Interviewer: What is the target, and where does the binder sit?

Designer: It is a response regulator receiver protein from Acidobacteriota. The binder, a 75-residue helical miniprotein, lies against a helical face and neighbouring loops. Every structure and binding effect here is computed, not measured.

Interviewer: The target sequence is: MSQVLLVDDNPVQLQVREMVLRKAGFSVAIATSAASALVLLRTANQHIGLVITDHIMPGIDGVEFVRRLRASGDPMPVIVLSGLPDAEREYAGLDVAFRVKPFPPEDLIELVRRYKRAENAA

The starting binder is: SDDDDEKEERIIKLVRMYIEIWEKIIEEMEEELKKIKDDDDDGDDDEIKEMKREIKAAYAVLFEMEWFMEFLKDD

Backbone model:
């Protein structure tokens, strides 16, 4: 069973999302930065099937994180969560699912379920 | 299990504390915005726009965390 990777520098947001997804039955890995997420994806990628990343992060932000992922040829499904709706255009051509905060827990669970169903069908 | 219930209670407590902190931060940001608008100096429209953008983003975090906390409490 592949894991969902949560990438967020805000530890409280990270922990609450992790708990909600685990209670819904998903296996979850966490990263507190894009840099550590990139390392984790390089070393454990066969166990990760979906990335959920925040947009605003210090150092490597969400756009640069996804840009690096796509540059390495990785088609990993990515969900981007942003409090800035106007940021969506920055992801043009990067093949992400962009969602605006606040994003309800029930909707997050259902969105992850859709990706898991698509993964199993492929 | 009893361990999972204890983790959930700790996370709810952390989220509640974080919400209280952010409510105070937003109040301070809104008070600062009022000062900039009331200043006799011609206000920098870009500064006002950026501060409004920051307040809106802060509210988005606050509301989302409240929704997640309520989801955990109802479960």

Each candidate is compared with the template, the best design so far, and all replacements are in the binder. What do E64G and D75E do to the strength of the complex?

Designer: They are predicted to weaken it greatly. Binder E64 forms a salt bridge with target R17, and D75 with target K23, but the candidate has no reliable placement. Glycine removes a charge and tends to loosen helices, making it the likelier cause, though neither replacement is isolated.

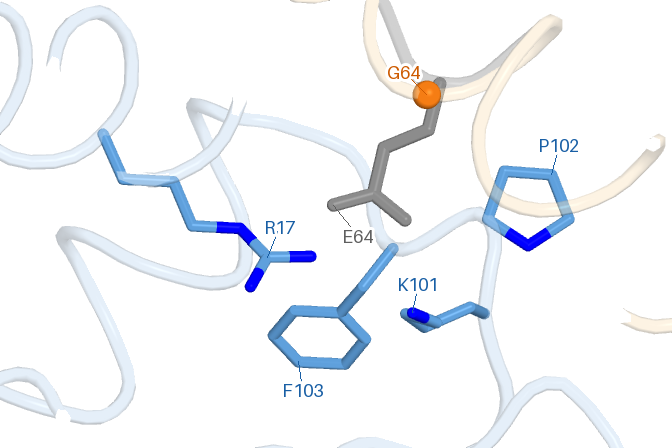
E64G near target R17 and P102, with the old side chain gray, the new orange and target residues blue. The close-ups each come from a single predicted structure, whose polar contacts are dashed; only those that persist from model to model count as bonds in the text.

Interviewer: Could you say whether M65K with L72D is a favourable change?

Designer: No, it is modelled as very unfavourable. Binder M65 rests on target V12 and Q13, and L72 on target M19 and V20. No dependable arrangement emerges afterwards, plausibly because charges are costly to bury against this largely nonpolar surface.

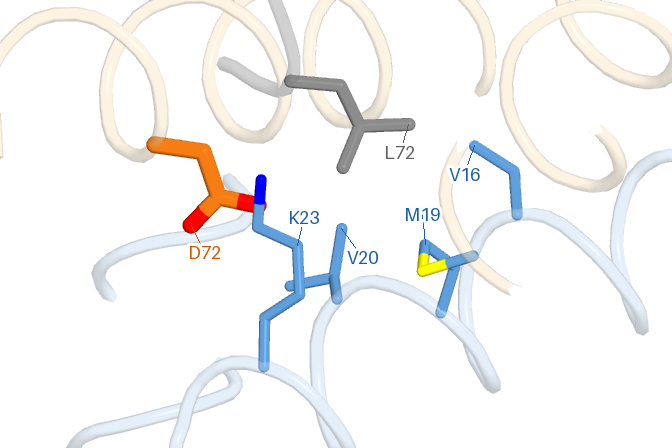
L72D laid onto the template's pose, near target M19, V20 and K23.

Interviewer: Does A57N with F71L qualify as an improvement?

Designer: It doesn't; predicted binding falls sharply. Binder A57 touches target L84, while F71 spans target V20, P105, E106 and I109. Leucine may underfill that patch, but the candidate's position is too uncertain to tell.

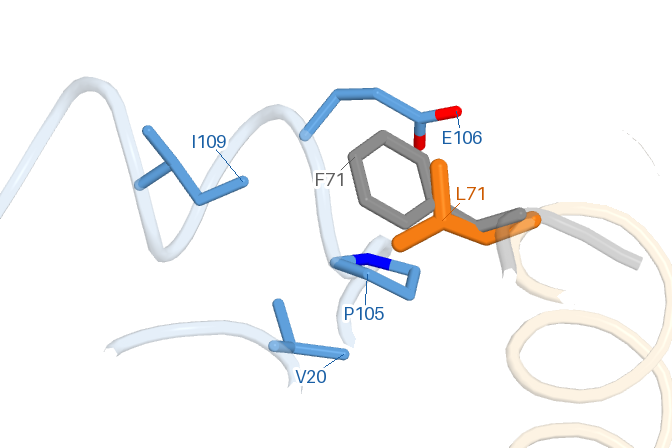
F71L beside target V20, P105, E106 and I109.

Interviewer: Is I11T with F71M favourable or unfavourable?

Designer: Unfavourable, by prediction. Binder T11 trades contact with target V16 for a hydrogen bond to target Q15. M71 keeps target V20 and P105 but loses E106 and I109, suggesting that a flexible chain covers less than the ring.

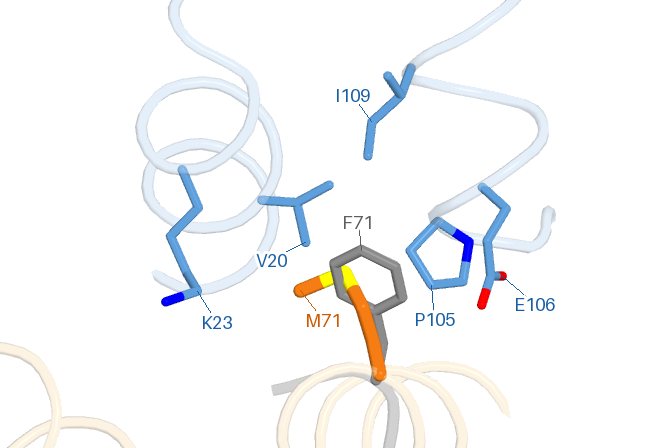
F71M beside target V20, P105 and I109.

Interviewer: Any binding penalty from R53Q with E64D?

Designer: None is predicted, and no bonus either, so the template stays. Binder Q53 lets go of target L84. D64 retains the salt bridge to target R17 and adds a hydrogen bond to the target's F103 backbone, so a shorter acid seems adequate.

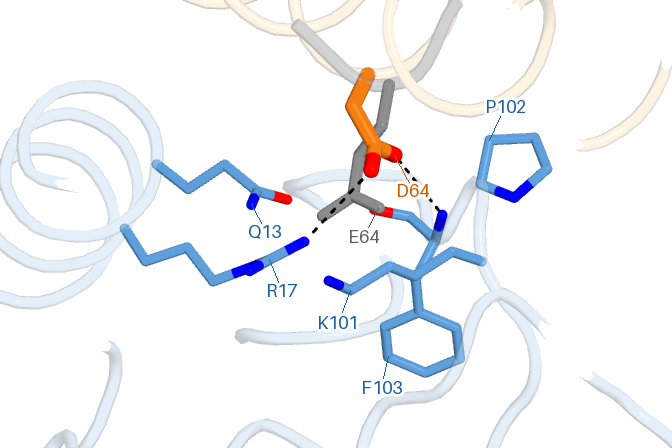
E64D near target R17, P102 and F103.

Interviewer: How do W67Y and F71K affect the complex?

Designer: They weaken it severely in the model. Binder W67 lies along target P102, F103 and P104, next to the patch under binder F71. The candidate finds no convincing fit, perhaps because it shrinks one ring and swaps the other for a charge.

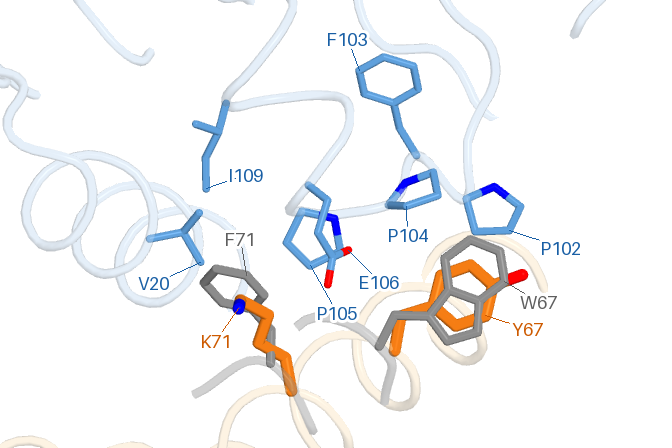
W67Y and F71K near target V20 and P102 through E106.

Interviewer: Would F68V with F71Q be a favourable change?

Designer: No, the prediction is strongly unfavourable. Binder F68 sits centrally, reaching target V16, R17, V20, P104, P105 and L108. With both rings gone, the binding arrangement is unresolved; small valine and polar glutamine probably leave this surface poorly covered.

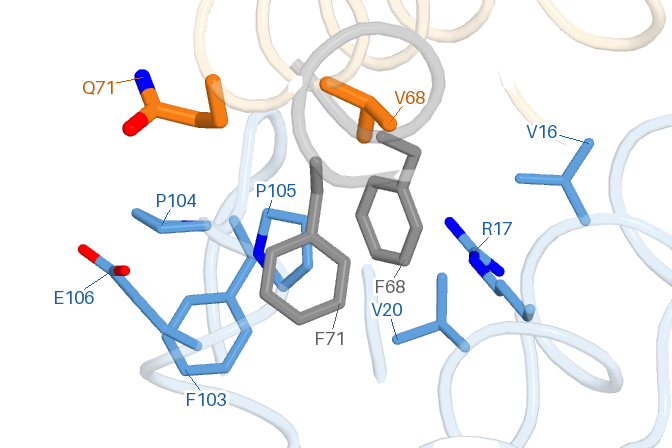
F68V and F71Q near target V16, V20 and P105.

Interviewer: Do A60S and V61Y count as an improvement?

Designer: They don't; computed binding goes down. Binder position 60 shifts from target K101 to P102, and Y61 presses on target Q13, which valine only grazes. Meanwhile binder Y18 loses its hydrogen bond to target N10, so the added bulk may displace its neighbours.

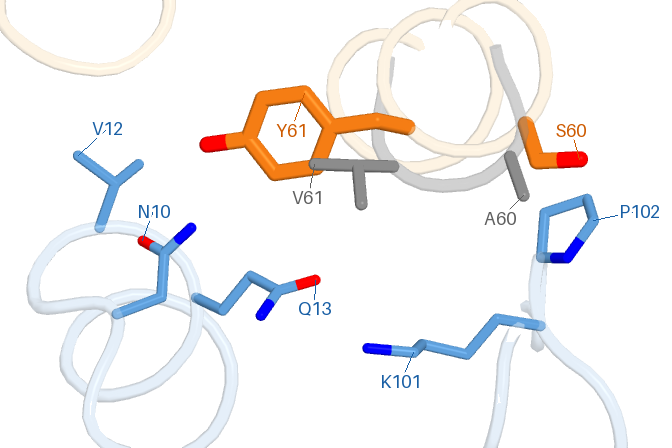
A60S and V61Y near target N10, Q13 and P102.

Interviewer: Which way does F68H with L72P move binding?

Designer: Far downward, as modelled. The template's F68 and L72 both cover target V20, whereas the candidate cannot be placed with confidence. Histidine is more polar than phenylalanine and proline disrupts helices; either could contribute.

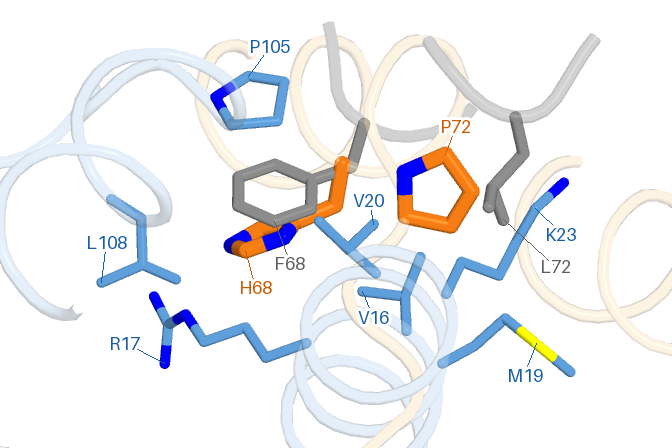
F68H and L72P laid onto the template's pose, near target V16, M19 and V20.

Interviewer: Is there a cost to I11V with A60S?

Designer: No expected cost, and no gain. Binder V11 keeps target V16 and exchanges M19 for Q15, while S60 again moves to target P102. Serine's apparent tolerance points to V61Y as the earlier problem.

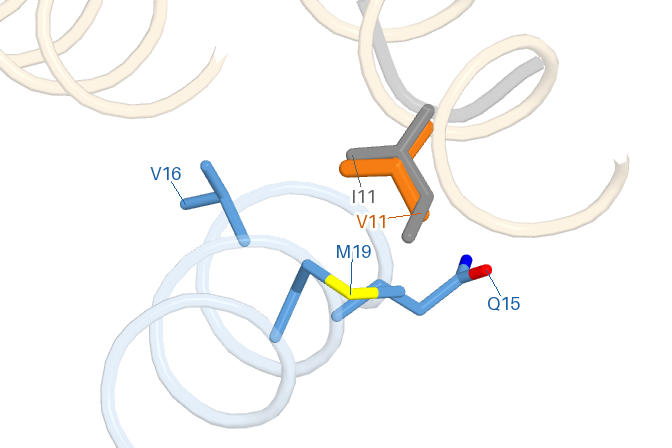
I11V beside target Q15, V16 and M19.

Interviewer: What do F63Y and D75Y do to binding strength?

Designer: Nothing notable is predicted, so the starting design remains the template. Binder Y63 still lies on target P102. Y75 gives up the salt bridge to target K23 but stays against that residue and hydrogen-bonds to its backbone, which may compensate.

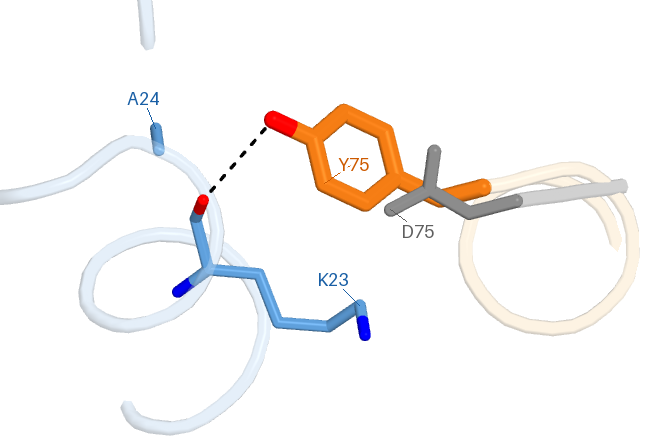
D75Y beside target K23 and A24.

Interviewer: Is K49Y with F71W a favourable change?

Designer: Yes, it is predicted to be favourable, and both replacements enter the template. Binder W71 keeps the phenylalanine's partners and also reaches target K23, while position 49 has no lasting target contact before or after. The larger ring is the likelier source, though it isn't isolated. Elsewhere, binder K7 gains a salt bridge to target E18.

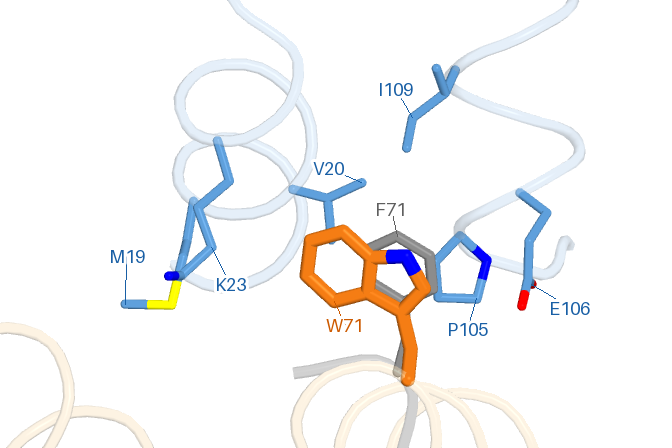
F71W among target V20, K23, P105, E106 and I109.

Interviewer: Does L14W with F68P qualify as a gain?

Designer: It doesn't; modelled binding drops. Binder W14 gains target P11 and V12, but P68 holds only target V16, losing M19 and V20. Salt bridges to target E18 and K23 also vanish. The added packing apparently cannot offset these losses.

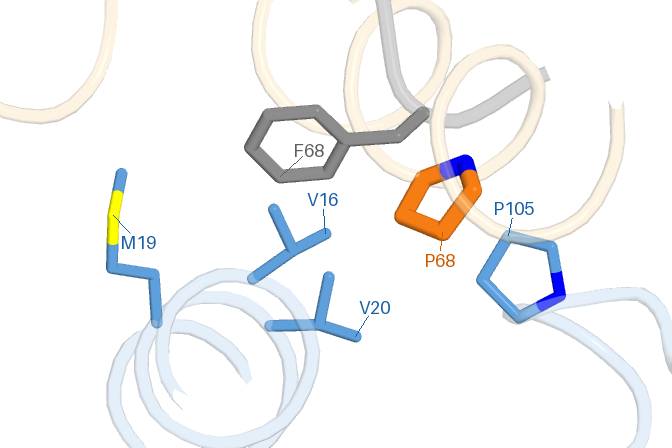
F68P near target V16, M19 and V20.

Interviewer: Is I11L with D75Q favourable or unfavourable?

Designer: Favourable in the prediction, and both join the template. Binder L11 keeps target Q15 and M19 and adds V16. Q75 rests against target K23, where D75 no longer makes steady contact in the outgoing template. Either improved fit could explain the gain.

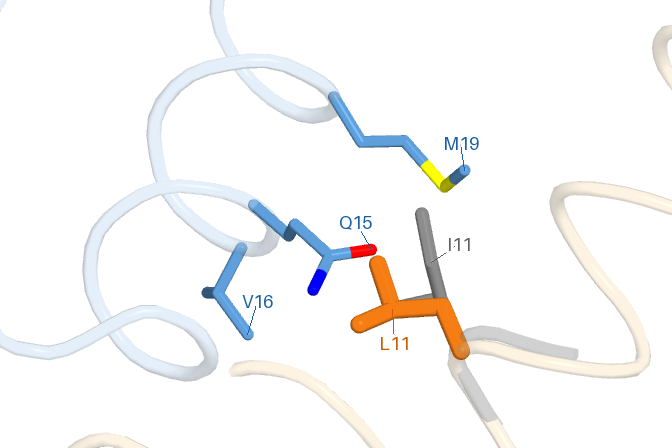
I11L beside target Q15, V16 and M19.

Interviewer: Any penalty from K56I with A57N?

Designer: None is computed, nor any bonus, so neither is kept. Neither position engages the target steadily in this template. Afterwards, binder I56 brushes target G83 and binder N57 meets the target's own I56, apparently peripheral contacts. That casts suspicion on F71L in the earlier pairing with A57N.

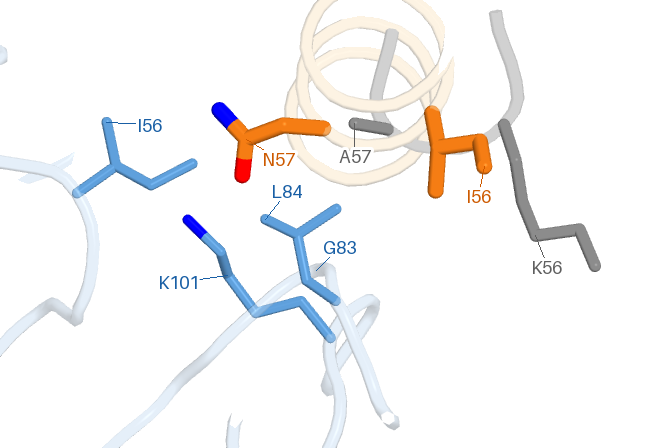
Binder K56I and A57N near target I56, G83 and L84.

Interviewer: What happens to the complex with R53Q and F68N?

Designer: It is predicted to weaken greatly. Binder Q53 loses only a glancing touch on target L84, while N68 contacts target V16 and P105 but abandons M19 and V20. Since R53Q appears in an earlier neutral pair, losing the ring is the probable cause. The contacts don't explain why this candidate fares worse than the one carrying F68P.

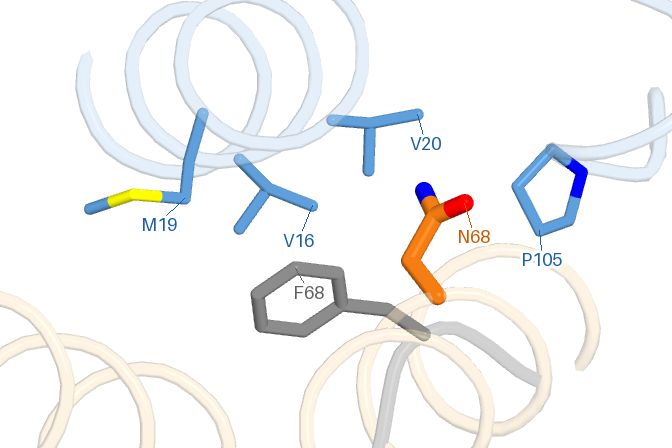
F68N near target V16, M19, V20 and P105.

Interviewer: Could A60H with E64D be a favourable change?

Designer: No, it is modelled as unfavourable. Binder D64 preserves the glutamate's interactions, but H60 loses target K101 while keeping P102. With E64D tolerated earlier, histidine may be too bulky here.

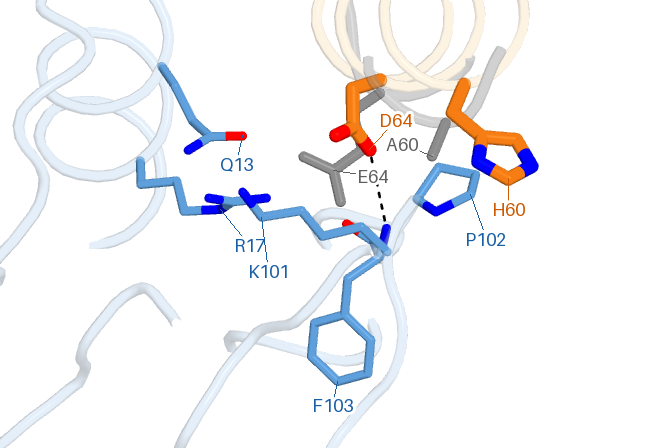
A60H and E64D near target R17, K101 and P102.

Interviewer: Which design comes out best overall?

Designer: The one carrying I11L, K49Y, F71W and D75Q. It is predicted to bind far better than the start, with a confidently modelled interface.

Its sequence is: SDDDDEKEERLIKLVRMYIEIWEKIIEEMEEELKKIKDDDDDGDDDEIYEMKREIKAAYAVLFEMEWFMEWLKDQ

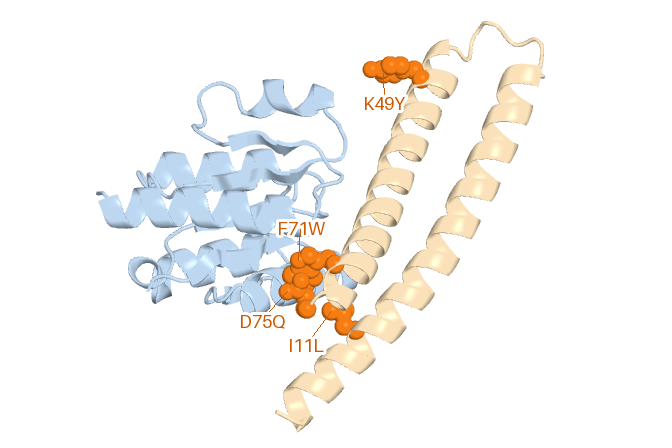
The final complex, with the target pale blue, the binder pale orange and the changed side chains as orange spheres.

Interviewer: So what does this target want from a binder?

Designer: The predictions favour an aromatic core: binder W67 along the target's P102 to P104 loop, F68 over target V16, M19 and V20, and W71 reaching from target V20 and K23 to P105 and I109. Around it they favour nonpolar side chains at binder positions 11, 65 and 72, an acid at 64 facing target R17, and a small residue at 60. Binder Y18 hydrogen-bonds to target N10, while binder E8 and Q75 meet target K23.

They disfavour losing the rings at binder positions 68 and 71, putting charges on the nonpolar face, crowding 60 and 61, and placing glycine or proline in the contacting helix. Because the replacements come in pairs, each preference remains an inference.